Mutations in a nanobody against the ribonuclease P protein component

The target was the ribonuclease P protein component of Leptonema illini.

Target sequence, possibly one domain of the protein: MSEYKEHVLTDRREFARLFRTGIRKSTRNVQLIFVPGKPEELRFAVCVSVRFGNSVKRNRLKRIFRAALMPYLLRIQKGWVIAVLPTGKTEGLTSTIVAEQLEDLLRSRGMLGGAHG

Starting nanobody, numbered sequentially along the chain: QVQLVESGGGPVEAGGSLRLSCAASGRTFDIYAMAWFRQAPGKEREFLSVLKWDASSPSIADSVKGRFTMSRDPAKITVYLQMNGLKPEDTAVYYCAAGPFDTDFDLRKPGYYLDWGQGTQVTVSS

Modelled complex:
Amino acid sequence: MSEYKEHVLTDRREFARLFRTGIRKSTRNVQLIFVPGKPEELRFAVCVSVRFGNSVKRNRLKRIFRAALMPYLLRIQKGWVIAVLPTGKTEGLTSTIVAEQLEDLLRSRGMLGGAHG
Amino acid sequence: QVQLVESGGGPVEAGGSLRLSCAASGRTFDIYAMAWFRQAPGKEREFLSVLKWDASSPSIADSVKGRFTMSRDPAKITVYLQMNGLKPEDTAVYYCAAGPFDTDFDLRKPGYYLDWGQGTQVTVSS
């Protein structure tokens, strides 16, 4: 969790820029929004719309999405500001299902860097 | 995509009261949180209060707790800031802001809020 917190988006201008100008790509259950950021940083936010229900349901979704994102924190290339959001239906959604779709999105955008070597 | 219009500012004598209003229009179904900030000359924007979509009560900044309260009219997507016991130090432009998502970002920070009103001036004379 300390590694997660180090990547949480805290810059106020970057959050607004992300949602106004970011590139948006989606799968069945996952939306990725991204924009270039500082070259040596990866910053991210997990964001849940009110349309996904009450606070209990939204907190569960935040936990699922945070858990899905954790394995990728060291694998996503630096220089990005990213939002990850639930989309579509959420019944039966698990962190494993989200992680598979997130990986597909990240790979399709060239954001899962191979190690150099 | 949300327009916010503040009203109710103006001059007031120390010890007096004002009620500010902020009316939201546009894509209001996406609003998760509405907040009040203020900015005095030469200072950064200061968080005052926030009301989340499904919260029963607002979070109020310690600096104004007991004097300021925030409320909402659900029928009109309007929020209010009731300001009592006003002091010359409360002189500032007061801003309404709206943010779209339940997220880990700190709602006391101005950067969370994607939509802002133009502000309304409050001037407290001694």

All structures and effects on binding described here were computed, and none was tested by experiment.

1. Y112R replaced a tyrosine in the binder's CDR3 that lay against the target's F15. The predicted binding outcome, with the starting design as the point of comparison, was a loss. The mutant could not be placed reliably on the target, so its contacts were unknown. A charged, flexible arginine was probably a poor substitute for a ring beside phenylalanine. Y112 stayed.

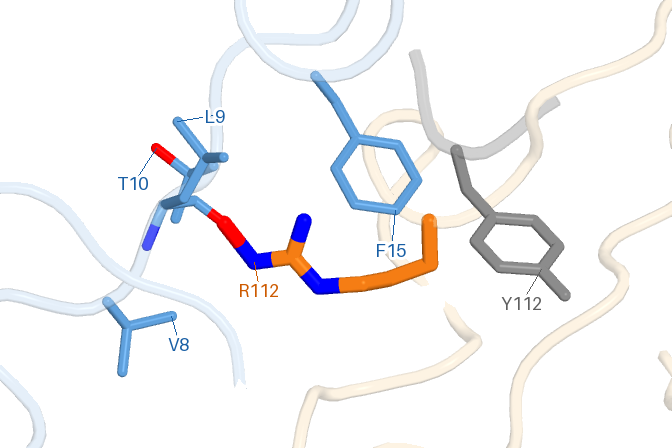
Y112R is shown with target V8, L9, T10 and F15, the old side chain in gray, the new one in orange and the target's residues in blue. In every panel, a dashed line is a polar contact in that particular model; a bond that most other predictions lack is treated as absent in the text.

2. W53R changed a CDR2 tryptophan that had no consistent contact with the target. With this mutation, the binder was predicted to bind more tightly than the starting design. R53 rested against the target's V50, and the neighboring binder residue D54 gained packing against target S55. Arginine's flexible hydrocarbon stem may have reached the valine where the rigid indole could not. W53R was carried forward.

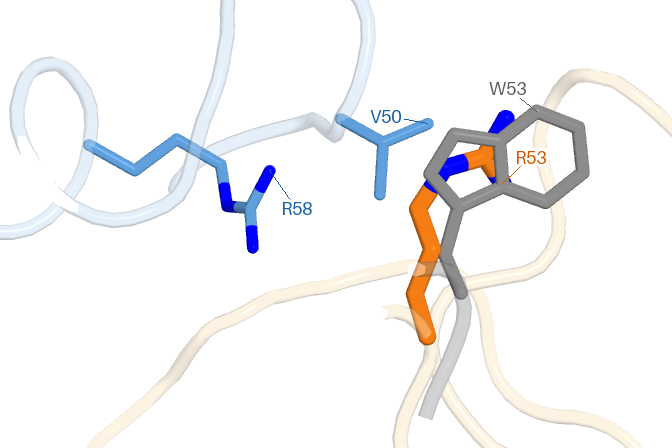
W53R is shown with target V50 and R58.

3. D102P removed a CDR3 aspartate that formed salt bridges with the target's R58 and K62, shared a backbone hydrogen bond with its V48, and lay against all three. What it produced, relative to the best design so far, was much weaker predicted binding. No dependable pose emerged. Proline has neither a negative charge nor a backbone NH, and it restricts loop shape, so it may have upset several interactions at once. D102 was retained.

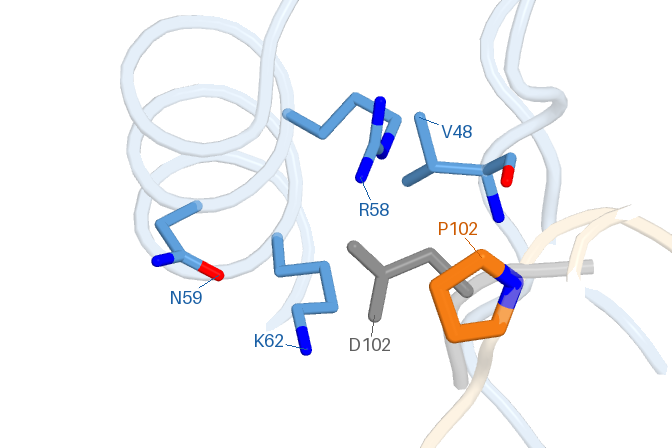
D102P is overlaid on the earlier design's pose, with target V48, R58, N59 and K62.

4. D104L/K109Q altered two CDR3 residues: D104 hydrogen-bonded to target Y4 and formed a salt bridge with target R66, while K109 had no stable partner. Against the best design so far, the computed outcome was a loss. L104 still touched both target residues but made neither polar interaction, and Q109 found no lasting contact. Losing the carboxylate was the likelier cause, although the mutations were not tested separately. Neither was kept.

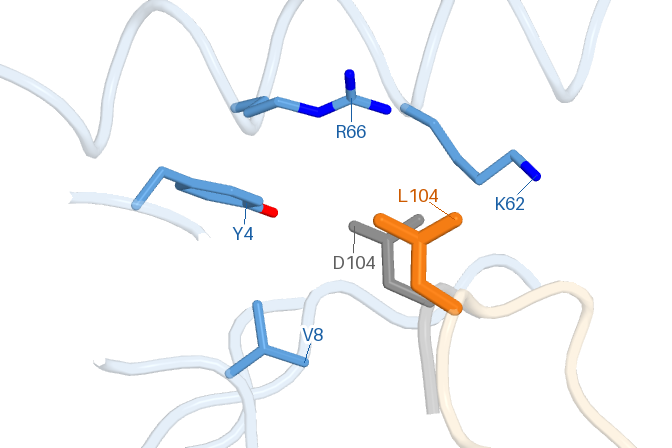
D104L is shown with target Y4, V8, K62 and R66.

5. Y112I put a branched aliphatic side chain in place of the binder tyrosine beside target F15. This mutant was predicted to bind far more loosely than the best design so far. Its position on the target was uncertain. Taken with Y112R, the result suggested that hydrophobicity alone was insufficient and that tyrosine's reach or flat ring mattered. The mutation was dropped.

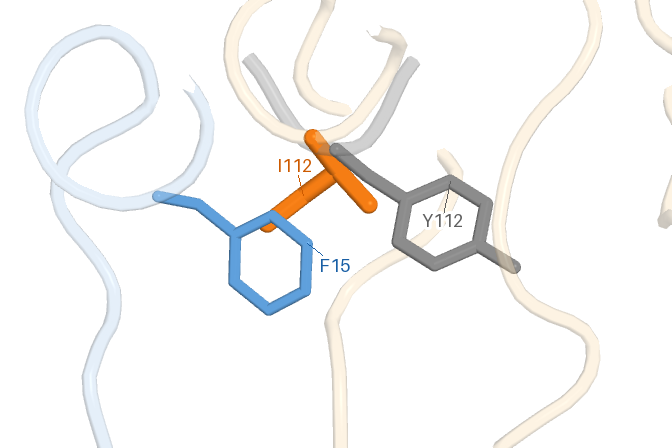
Y112I is overlaid on the earlier design's pose, with target F15.

6. T103P/K109E changed the CDR3 threonine that hydrogen-bonded to the backbone of target V46 and touched target C47, along with the binder's still unengaged K109. The pair produced much weaker modeled binding than the best design so far. There was no trustworthy pose to inspect. Proline would have removed the hydroxyl and constrained the loop, but the charge reversal at 109 could also have contributed. Both were discarded.

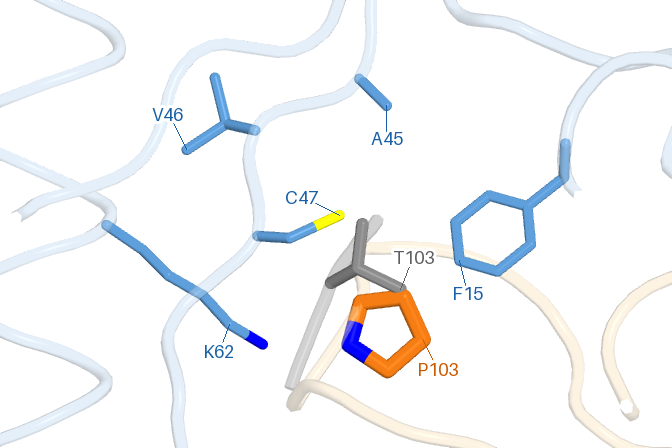
T103P is shown with target F15, A45, V46, C47 and K62.

7. T103L changed only that threonine, the binder's link to target V46 and C47. The predicted outcome, compared with the best design so far, was a large loss. The complex could not be modeled with confidence. Leucine is bulkier and its side chain cannot hydrogen-bond, so this spot against the target's strand probably suited a small polar residue. T103 remained.

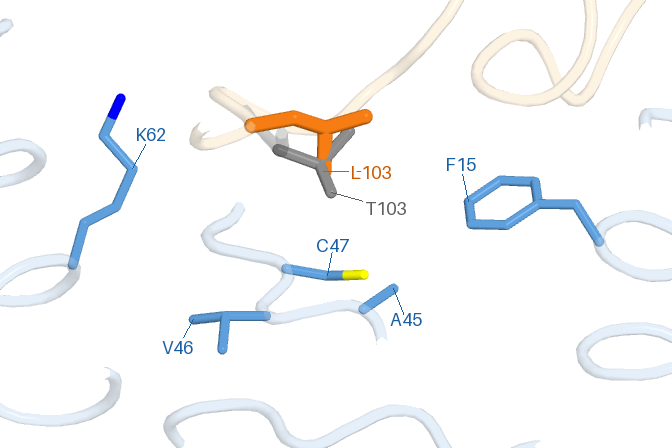
T103L is shown with target F15, A45, V46, C47 and K62.

8. F101Y/F105Y added a hydroxyl to each of two CDR3 rings. F101 had lain against target F19, C47 and L85, and F105 against target L9, T10 and F15. With both mutations, the binder was predicted to bind far more tightly than the best design so far. Both rings kept their partners. Y101 also touched target S49, while Y105 reached target D11 and hydrogen-bonded to the backbone of target D11 and R12. Elsewhere, binder T103 gained contact with target F15 and binder K109 bonded to the backbone of target T10, though binder D102 lost its packing against target V48. Anchoring the target's loop through Y105 was a plausible explanation, but neither mutation was tried alone. Both were carried forward with W53R.

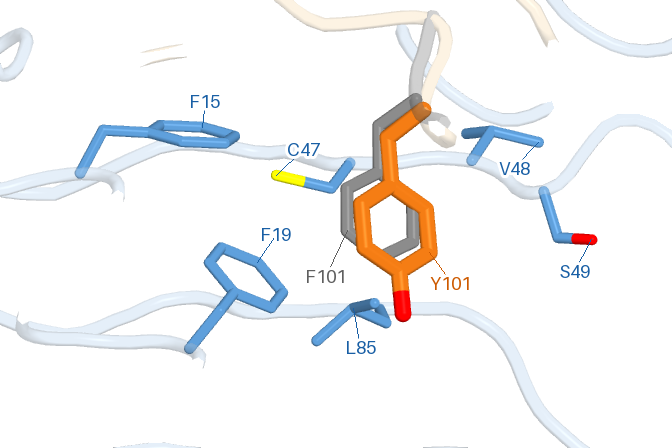
F101Y is shown with target F15, F19, C47, V48, S49 and L85.

9. Y112R was tried on this updated binder, in which Y112 still rested on target F15. What it produced was much weaker predicted binding than the best design so far. As before, the arginine mutant had no reliable pose. The mutations acquired in between apparently could not compensate for removing this ring, and Y112 was kept.

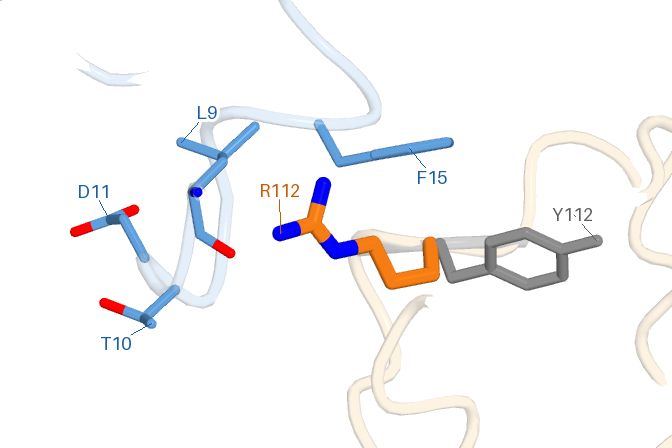
Y112R is overlaid on the earlier design's pose, with target L9, T10, D11 and F15.

10. Y101W/G111Y enlarged two CDR3 residues. Y101 touched target F19, C47, S49 and L85, and G111 made backbone-to-backbone hydrogen bonds with target R12 and A16. The computed outcome against the best design so far was a large loss. W101 kept those partners and added target F15, and binder D102 regained packing on target V48. Y111 lay against target R12 and R13 without glycine's hydrogen bonds, while binder K109 lost its bond to target T10 and binder P110 its contact with target R12. A bulky side chain at 111 may have displaced this stretch of CDR3, though a cost from tryptophan could not be excluded. Neither was adopted.

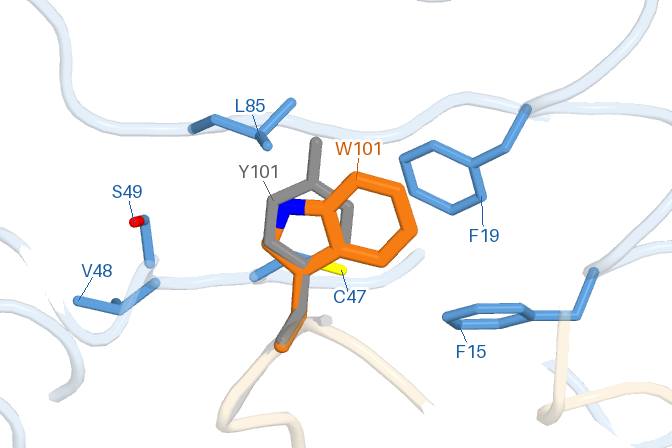
Y101W is shown with target F15, F19, C47, V48, S49 and L85.

11. T103S/Y105N shrank two binder side chains. T103 touched target F15 and C47 and bonded to the V46 backbone; Y105 covered target L9, T10, D11 and F15 and bonded to the D11 and R12 backbone. This mutant was predicted to bind far more loosely than the best design so far. S103 only grazed the target, N105 retained just target F15, and binder G111 lost its bond to target R12. Both replacements were polar, so the missing methyl, ring or both probably mattered for fit. The pair was set aside.

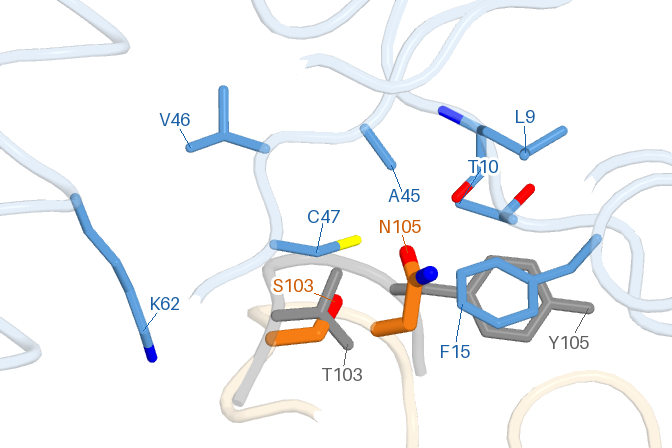
T103S/Y105N is shown with target L9, T10, F15, A45, V46, C47 and K62.

12. F29S replaced a CDR1 phenylalanine that only brushed target V50. The predicted outcome, relative to the best design so far, was a gain. S29 made the same marginal contact, so the contacts did not explain the improvement. F29S was carried forward.

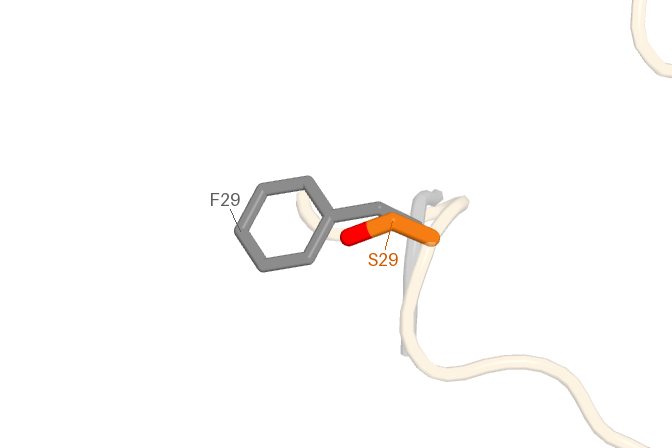
F29S is shown with no target residue near enough to draw.

13. S29E/D102L changed that serine, at the fringe of target V50, and the binder aspartate that paired with target R58 and K62 and shared a backbone bond with target V48. Together they produced much weaker expected binding than the best design so far. No credible pose was found. Leucine, unlike proline, keeps its backbone NH, so lost charge was a plausible common cause in the two mutants at 102, although S29E may have contributed here. Neither was retained.

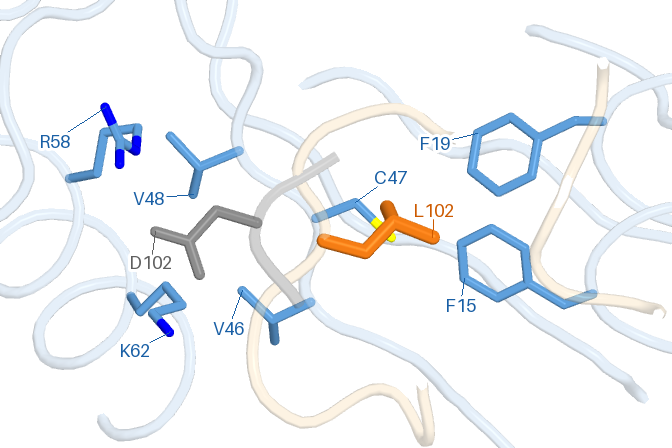
D102L is overlaid on the earlier design's pose, with target F15, F19, V46, C47, V48, R58 and K62.

14. D30E lengthened a CDR1 acid that scarcely reached target V50. With this mutation, the binder was predicted to bind about as well as the best design so far. E30 remained just as peripheral, and an extra methylene with unchanged charge probably mattered little there. D30 stayed.

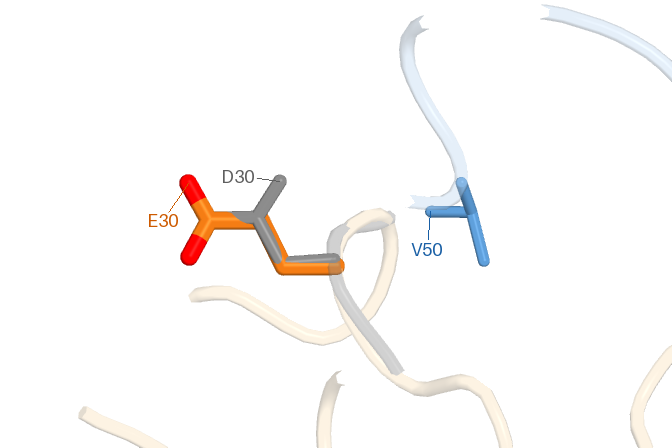
D30E is shown with target V50.

15. S29Y/Y32K altered two CDR1 residues: S29 skimmed target V50, and Y32 lay against target V50 and R58. The modeled outcome, set against the best design so far, was a large loss. Y29 remained marginal. K32 still touched target V50 but brought a positive charge near target R58, and binder D54 lost its packing on target S55. Repulsion was a likely cause, and restoring a ring at 29 may also have undone the benefit of F29S. Both were dropped.

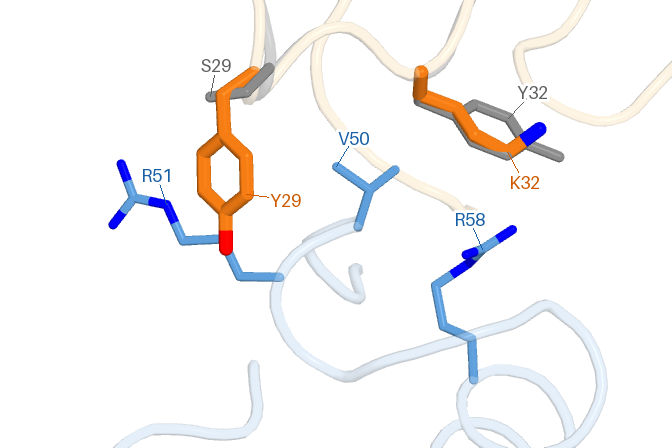
S29Y/Y32K is shown with target V50, R51 and R58.

The best design overall was mutant 12, carrying F29S/W53R/F101Y/F105Y. It was predicted to bind far more tightly than the starting nanobody, and its interface was modeled with confidence.

Its sequence: QVQLVESGGGPVEAGGSLRLSCAASGRTSDIYAMAWFRQAPGKEREFLSVLKRDASSPSIADSVKGRFTMSRDPAKITVYLQMNGLKPEDTAVYYCAAGPYDTDYDLRKPGYYLDWGQGTQVTVSS

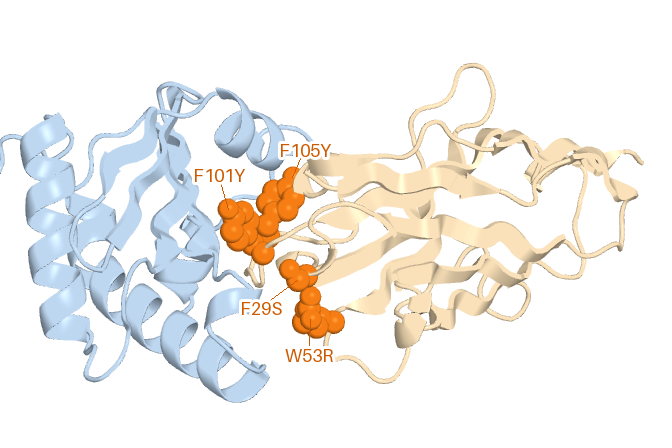
The whole final complex is shown with the target in pale blue, the binder in pale orange and the side chains that differ from the start as orange spheres.

The predictions favored an interface carried mainly by CDR3, with aromatic rings against the target's hydrophobic surface. Binder Y101 covered target F19, C47 and L85, while binder Y105 and Y112 met target F15, with Y105 also bonding to the target's loop backbone. Acids were favored at binder 102, facing target R58 and K62, and probably at 104, facing target Y4 and R66. Between them, threonine suited the target's V46–C47 strand, and glycine at binder 111 allowed backbone bonds to target R12 and A16. Outside CDR3, the models preferred arginine at 53 beside target V50 and serine over phenylalanine at 29, with binder Y32 and D54 engaging target R58.

The predictions argued against arginine or isoleucine at binder 112, proline at 102 and leucine at 103. With less certainty, because the evidence came from paired mutations, they also disfavored leucine at 102 or 104, proline or serine at 103, a short side chain at 105, added bulk at 101 or 111, and a positive charge at 32 next to the target's R58.